# Side-chain changes in a minibinder against a Bacillota xanthine dehydrogenase

A phenylalanine on a strand of the target, a xanthine dehydrogenase from Bacillota, lay at the centre of the binding site. Two helices of the 93-residue starting minibinder met over its ring, and the second continued across a neighbouring target helix.

Target sequence, possibly one domain of the enzyme: MEFLRTLKALKESGTYRDNIIITVMTGDYANSKAIVSQGEITYTNNEKYNWKSIIGIIPKNKKSQLVEMNGEKIYIEFMKNKYSVVVCGAGHISISIIKMCNLLDLPVTVIDDRITFVNNAINAGADFTVCEPFEKALDTINGDSSTFFIIVTRGHRYDQECLKKIINKDNAYIGMIGSKVRVGKVLNGLEEEGISRDKLNKVYTPIGLDIGAETPAEIAVAIMAQIIDVKNKETGSSTYSDELLDGIMDESVKKIPKALVTIVSRKGSAPREVGTKMAVLKDGTMIGTIGGGCVEAGIRQVAFSSMDQSVSKLVQVDMTGREAEDEGMVCGGIVEIFVEPLI

Starting binder: MTRIVLLFRRYPGDRKRRKLLNRFFFSAYSKDFEFLDQVTREEMQEVVDFLREVRRRGDREGMEAIRDHFRENLDGEEARELARRARARLAAR

Here is the predicted structure of the unmutated complex.
């Protein structure tokens, strides 16, 4: 429970910072945990464990996965922050973007140095606004792997200035307005300044899906459609959602014994991704899901045993049999599931 | 304003609260206090509750950001006018 309270506090800090959670799954140190931020340990429940050796092997692909070290299985989980949007420019296109972000429940920050345009953004429903020159504002907005940057300023010089400040930030998406000719010149210029072609090729420019959009509102639709496509195709581990944490910490269930269930590896077809979690309460309540059906029923008993023994367990579930087919699941998968008591 | 945005991110709330705080703090910069005529008593109380929460948590950086924001953007007369309008909204039925 201390770990989950620490994690909830980190989520609520509001910083643009990605965190990595390391859990030892097997051996004498099973259920030892650490939180790592920017290469430094910010929390651990076992200070005697050699976390330094694990930090050195954290996958660079930022994909949550099970690794082996010194005969132990270790789960490395990349914590996913809530998606957010940063819009550079508060012109007519931005007004429609803001309204769509509200519709989609995406927090949106808008930057423009012109006071009347920022006021228009506020009236359109921007969650946050910064009335400052772009360079100054962007120095304080670091971005993370869930940040969508949209560059739609009043002129190409400001667009270029924004891209230069944003290109090296962690992000889910960078999009920039402009004609094909103009954006080509901007990208070539930045490459000559030493910015890698791989980063530049990831920029969505000209911004938005090619749907023949002409009006500012139509252009905003094309932009938001592209963002939705990127957001929903992004494969990240599900981590500790607000729904899961709030459900576990709800005062009405505070005294009920609980276990946390996590999918930590899969082979073949499986109904849920690595990192998917649910909580099992002693009264039979479940918060979240790991794929439904009899798989959840079987894990419930492991969860009760984990609660009763105060011991974590790593179990394998083979979903290649007839029972998986009877529950309507896609046949062909094997998953490993970590079950831990929440004490 | 950038310090204020960072402050707001440390005190998460629902979208309605975030928009309200954003507009209130922006008014010191725009000097347009007439929007307060449209703010309900309950909404004005949300602003007060936010300010109390920053103080209750002992957030020195946040308290300094708030003070500097209003000091840098409002003179004494403007600050008194904003405060007067805010008090009037809190007293509304």
């Amino acid at each position: 429970m201390e770990f989950l309270r620490t994690l909830k506090a980190l989520k609520e800090s509001g910083t643009y910072r990605d965190n990595i959670i390391i859990t030892v799954m097997t051996g004498d140190y099973a259920n030892s945990k650490a939180i790592v931020s920017q290469g430094e340990i910010t929390y651990t429940n076992n200070e005697k464990y050699n976390w330094k050796s694990i930090i050195g092997i954290i996958p660079k692909n930022k994909k949550s996965q099970l690794v082996e070290m010194n005969g132990e299985k270790i789960y490395i989980e990349f914590m996913k922050n809530k998606y957010s949007v940063v819009v550079c420019g508060a012109g007519h296109i931005s007004i429609s973007i803001i309204k769509m972000c509200n519709l989609l429940d995406l927090p949106v920050t808008v930057i423009d140095d012109r006071i009347t345009f920022v006021n228009n953004a506020i009236n359109a429903g921007a969650d946050f606004t910064v009335c400052e020159p772009f360079e100054k504002a962007l120095d304080t907005i670091n971005g993370d792997s869930s940040t969508f940057f949209i560059i739609v300023t009043r002129g190409h010089r400001y667009d270029q200035e924004c891209l230069k400040k944003i290109i090296n930030k962690d992000n889910a998406y960078i999009g920039m307005i402009g004609s094909k000719v103009r954006v080509g010149k901007v990208l070539n210029g930045l490459e000559e300044e030493g910015i890698s072609r791989d980063k530049l090729n990831k920029v969505y420019t000209p911004i938005g899906l090619d749907i023949g959009a002409e009006t500012p509102a139509e252009i905003a639709v094309a932009i938001m459609a592209q963002i939705i496509d990127v957001k929903n195709k992004e494969t990240g581990s599900s981590t500790y959602s607000d729904e899961l944490l709030d459900g576990i910490m709800d005062e009405s269930v505070k005294k009920i014994p609980k276990a946390l269930v996590t999918i930590v590896s899969r082979k073949g077809s499986a109904p849920r991704e690595v990192g998917t979690k649910m909580a099992v309460l002693k009264d039979g309540t479940m918060i979240g899901t790991i794929g439904g059906g009899c798989v959840e029923a079987g894990i419930r008993q492991v969860a009760f045993s984990s609660m009763d023994q105060s011991v974590s367990k790593l179990v394998q579930v083979d979903m290649t049999g007839r029972e998986a087919e009877d529950e309507g699941m896609v046949c062909g998968g094997i998953v490993e599931i970590f079950v831990e008591p929440l004490i | 304003m950038t310090r204020i945005v960072l402050l707001f991110r440390r005190y998460p709330g629902d979208r309605k609260r975030r928009k309200l705080l954003n507009r209130f703090f922006f008014s010191a910069y725009s000097k347009d206090f007439e929007f307060l005529d449209q703010v309900t008593r309950e909404e004005m109380q949300e602003v007060v509750d936010f300010l109390r929460e920053v103080r209750r948590r002992g957030d020195r950086e946040g308290m300094e950001a708030i003070r500097d924001h209003f000091r840098e953007n409002l003179d004494g007369e403007e600050a008194r006018e904003l405060a007067r309008r805010a008090r009037a909204r809190l007293a509304a039925r």

All structures were computed, and every effect on binding was judged from a structure prediction model's assessment of the interface, without measurement. Each round made one change to the template, meaning the best design up to that point.

## 1. V5Y

V5Y, in the binder's first helix, was predicted to be strongly beneficial. Valine had touched only target F128. Tyrosine kept that contact, reached target T109, V130 and I141, and hydrogen-bonded to target Y16. Nearby, binder T2 lost some packing and the binder M1 backbone gained a hydrogen bond to target E132. The larger ring probably filled a mostly hydrophobic surface that valine could not span, while its hydroxyl found a polar partner. V5Y entered the template.

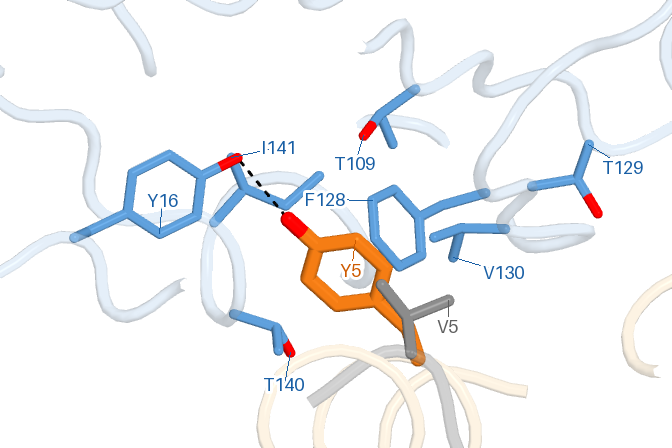
V5Y, with the old side chain in gray, the new one in orange and target residues, including Y16, F128, V130 and I141, in blue. These views use one predicted model apiece and draw its polar contacts as dashes; the text counts only contacts that most of the models share.

## 2. R15L

Predicted binding was much weaker with R15L, in the second helix. Arginine had formed salt bridges with target D105 and D127, plus hydrogen bonds to target N102 and the L106 backbone. Leucine only grazed D127. This acidic patch appeared to need a long, positively charged hydrogen-bond donor, a role no hydrocarbon side chain can fill. The template kept R15.

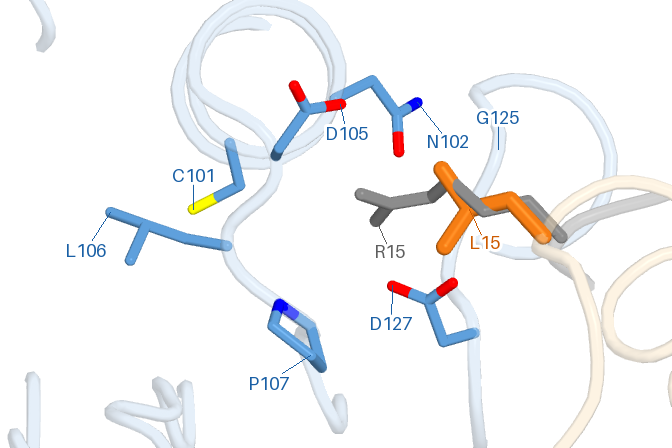
R15L beside target N102, D105, L106 and D127.

## 3. R18T

The second-helix change R18T was predicted to be beneficial. In the template, arginine rested against target F128 alone, whereas threonine touched both D127 and F128. Binder K19 also gained contact with target D127 and a hydrogen bond to the target G125 backbone. Removing the bulky guanidinium group may have let this part of the helix settle against the target loop, although no single contact clearly accounted for the gain. R18T was carried forward.

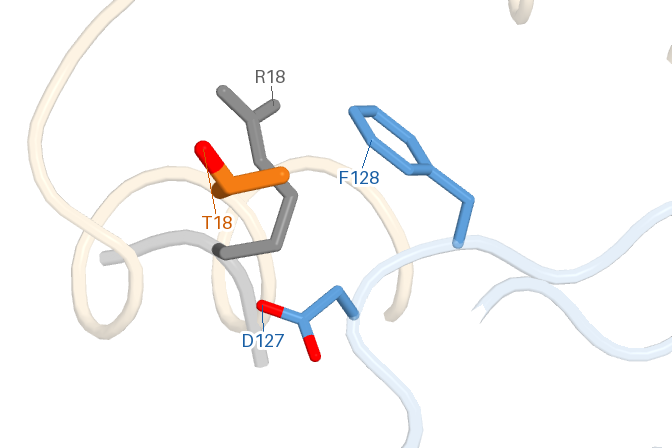
R18T with target D127 and F128.

## 4. R9P

R9P, late in the first helix, was predicted to be strongly deleterious. Arginine had lain against target Y16 and hydrogen-bonded to the target G14 backbone. Proline made only marginal contact with target S13, and binder Y5 lost its packing against Y16. Proline lacks the amide hydrogen that helical hydrogen bonding requires, so strain on the helix plausibly mattered more than the lost side-chain contacts. The change was not kept.

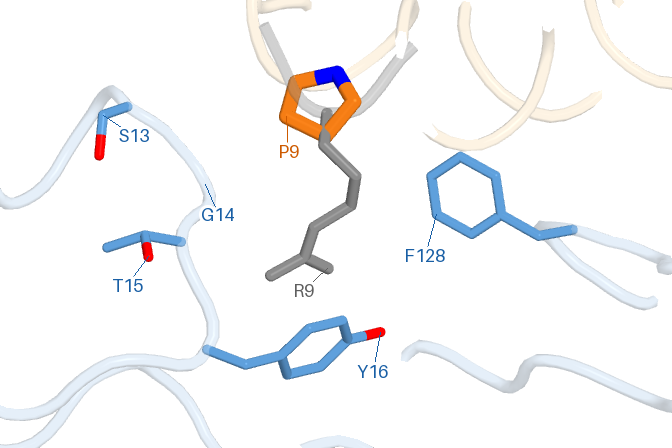
R9P near target S13, G14, Y16 and F128.

## 5. F8L

With F8L in the first helix, predicted binding was stronger. Both side chains touched only target F128, while binder Y5 exchanged packing against target Y16 for contact with T140. These small differences did not explain the result, though leucine may simply have fitted beside the target's ring more easily than a second ring did. F8L joined V5Y and R18T in the template.

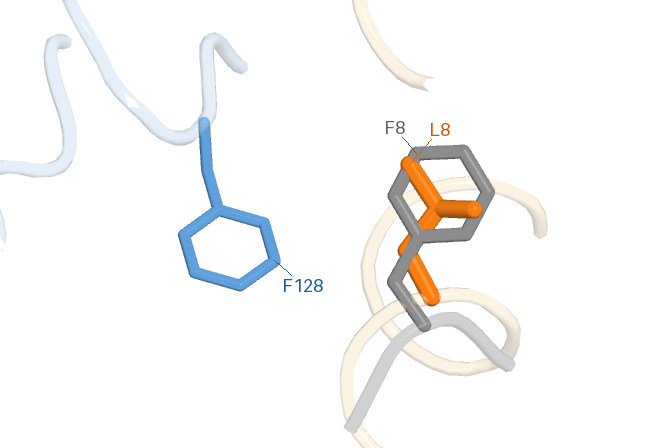
F8L next to target F128.

## 6. F26H

F26H, further along the second helix, was predicted to be neutral. Phenylalanine had covered target I115, V118, N119, I122 and C131. Histidine retained V118 and I122, lost I115 and C131, and hydrogen-bonded to N119. It preserved a flat aromatic ring, and its new polar bond may have offset the smaller hydrophobic footprint. F26 stayed in the template.

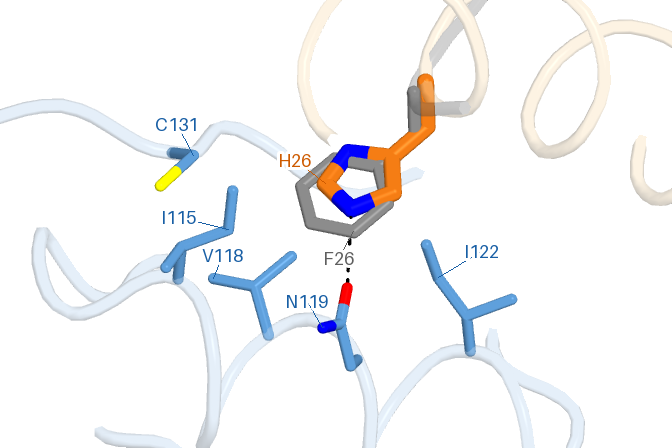
F26H among target I115, V118, N119, I122 and C131.

## 7. L6T

Predicted binding was essentially unchanged by L6T in the first helix. Leucine had rested on target T140, which the shorter threonine scarcely reached. That contact therefore seemed peripheral, and the template retained L6.

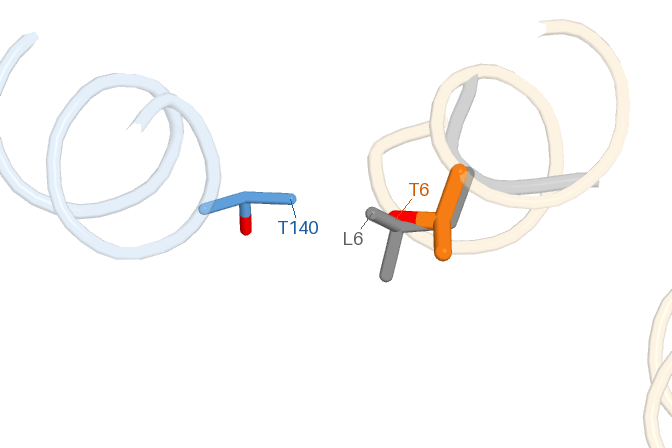
L6T beside target T140.

## 8. R9L

The first-helix change R9L was predicted to be neutral. Leucine kept arginine's packing against target F128 but gave up its hydrogen bonds to target Y16 and the G14 backbone. Binder Y5 also lost its hydrogen bond to Y16. These polar contacts thus appeared dispensable when a helix-compatible side chain still covered F128, which supported a backbone explanation for the proline result in round 4. The template was left as it was.

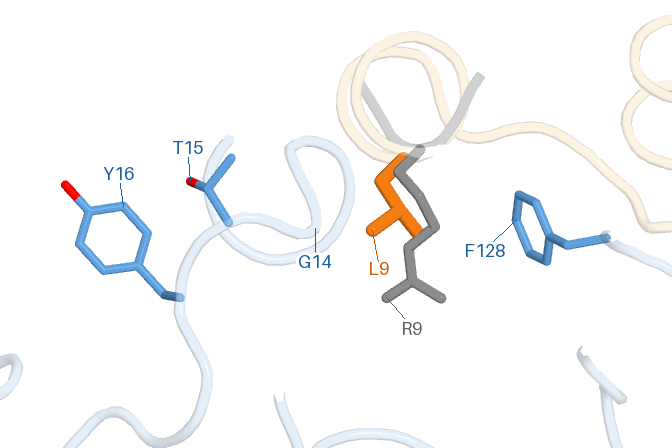
R9L with target G14, Y16 and F128.

## 9. T18K

T18K, in the second helix, left predicted binding about the same. Lysine maintained threonine's contact with target F128 but not the one with D127, and it formed no salt bridge with that aspartate. The D127 contact was therefore unlikely to be the sole source of the gain in round 3, and positive charge offered no evident advantage here. T18 remained in the template.

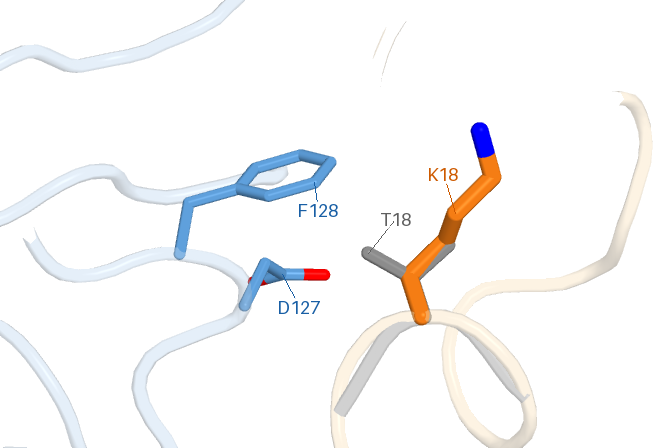
T18K near target D127 and F128.

## 10. R23V

R23V, in the middle of the second helix, was predicted to be deleterious. Valine still touched target I122 but could not reproduce arginine's hydrogen bond to target N123. Binder F26 also lost contact with target I115, and binder Y5 with target T140. Valine is short, uncharged and β-branched, so the cost may have come from lost reach, lost charge or a poorer fit to the helix, and not necessarily from the missing bond. The change was dropped.

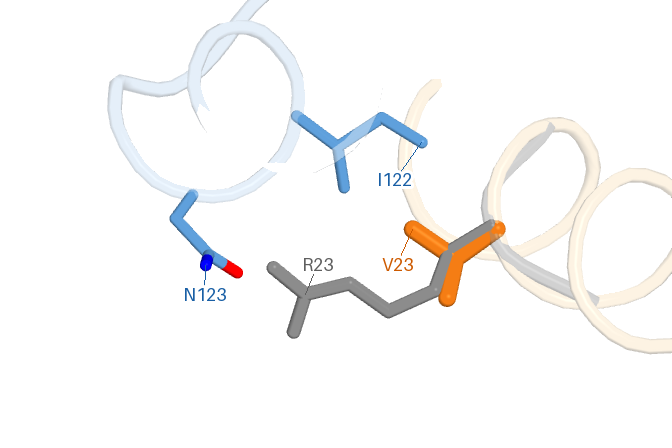
R23V beside target I122 and N123.

## 11. F26L

Predicted binding became much weaker with F26L in the second helix. Leucine still reached target I115, V118, N119 and I122, losing only C131, while binder R15 shifted its packing from target D105 and P107 to N102. Histidine had also lost C131 without penalty, so the contacts alone did not explain so large an effect. The likelier reading was that this patch preferred a flat ring to a branched aliphatic group. The template kept F26.

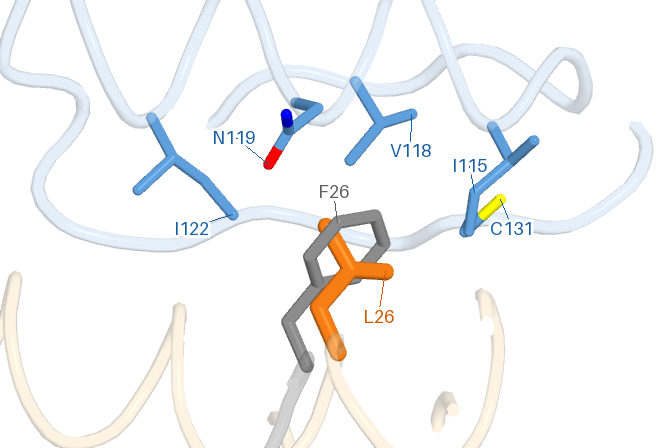
F26L against target I115, V118, N119, I122 and C131.

## 12. Y5Q

In the first helix, Y5Q was predicted to be deleterious. Glutamine stayed against target F128 and V130 and hydrogen-bonded to T140, but lost tyrosine's contact with I141 and its bond to Y16. Binder R9 also traded its hydrogen bond to the target G14 backbone for one to T109. Because the Y16 bond had been lost harmlessly in round 8, tyrosine's advantage probably lay mainly in the broad packing surface of its ring. Y5 was retained.

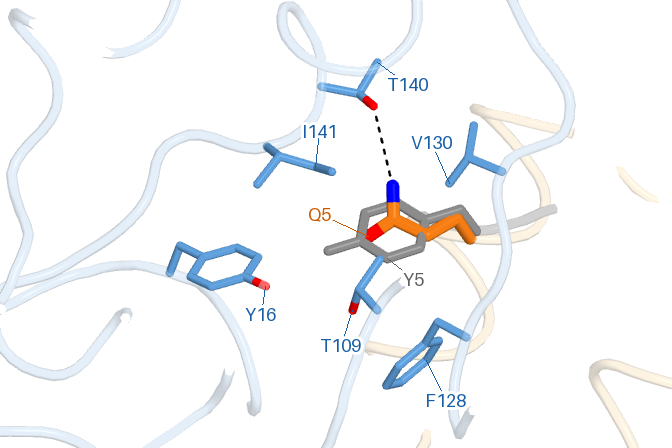
Y5Q among target Y16, F128, V130, T140 and I141.

## 13. R9P

R9P, repeated on the template that now carried F8L, was again predicted to be strongly deleterious. Proline touched target F128 this time, but lacked arginine's hydrogen bonds to target G14 and Y16. Binder T2, Y5 and P12 also lost contacts with target K136, T140 and E12, respectively. Leucine had been tolerated with the same lone F128 contact, which again pointed to disturbance of the first helix. R9 stayed.

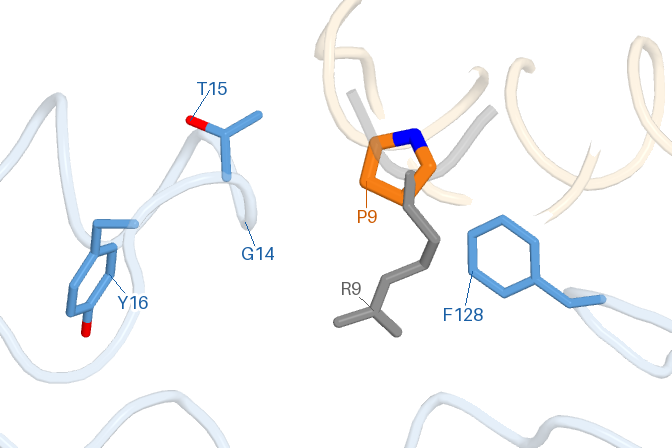
R9P beside target G14, Y16 and F128.

## 14. R23K

The conservative second-helix change R23K was predicted to be neutral. Lysine preserved the contact with target I122 without arginine's hydrogen bond to N123. Valine had shown the same contact pattern with weaker predicted binding, so a long, positively charged, helix-friendly side chain seemed to matter more than that bond. The template kept R23.

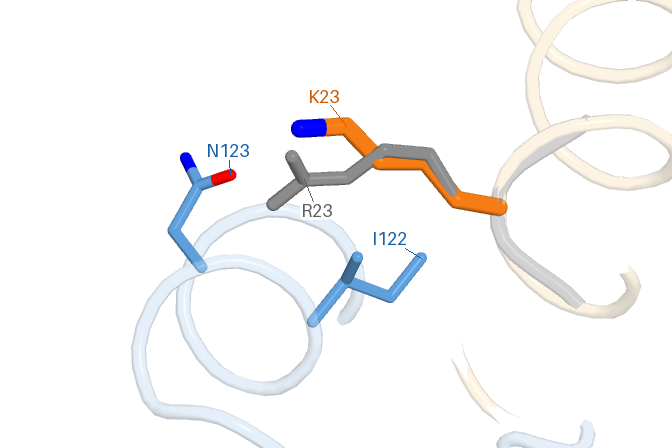
R23K with target I122 and N123.

## The best design and the target's preferences

The highest-ranked design carried V5Y/F8L/R18T. Its predicted binding was much stronger than that of the starting binder, and its interface was modelled with confidence.

Final binder: MTRIYLLLRRYPGDRKRTKLLNRFFFSAYSKDFEFLDQVTREEMQEVVDFLREVRRRGDREGMEAIRDHFRENLDGEEARELARRARARLAAR

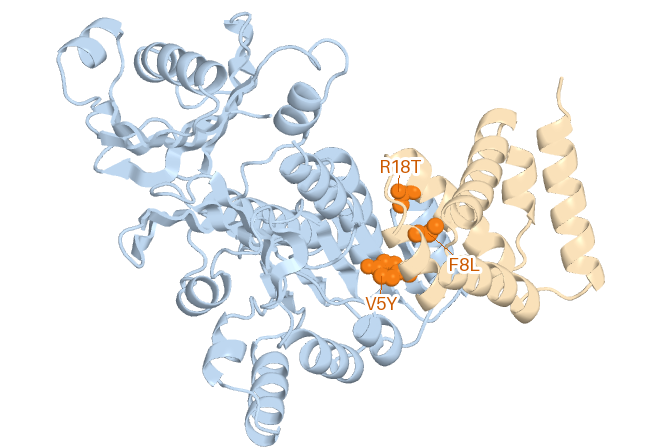
The whole final complex, with the target in pale blue, the binder in pale orange and the side chains of V5Y/F8L/R18T as orange spheres.

The predictions favored a binder anchored at three positions. At position 5 they favored tyrosine, whose ring spanned target F128, V130 and I141. At position 15 they favored arginine, paired with target D105 and D127. At position 26 they favored a flat ring, either phenylalanine or histidine, against the target helix bearing V118 and I122.

Around target F128, leucine was preferred to phenylalanine at binder position 8, and threonine to arginine at position 18, where lysine did about as well as threonine. Binder position 9 accepted arginine or leucine, position 23 arginine or lysine, and position 6 leucine or threonine. The predictions weighed most heavily against proline at position 9 and leucine at positions 15 or 26, and they also disfavored valine or glutamine at position 5 and valine at position 23.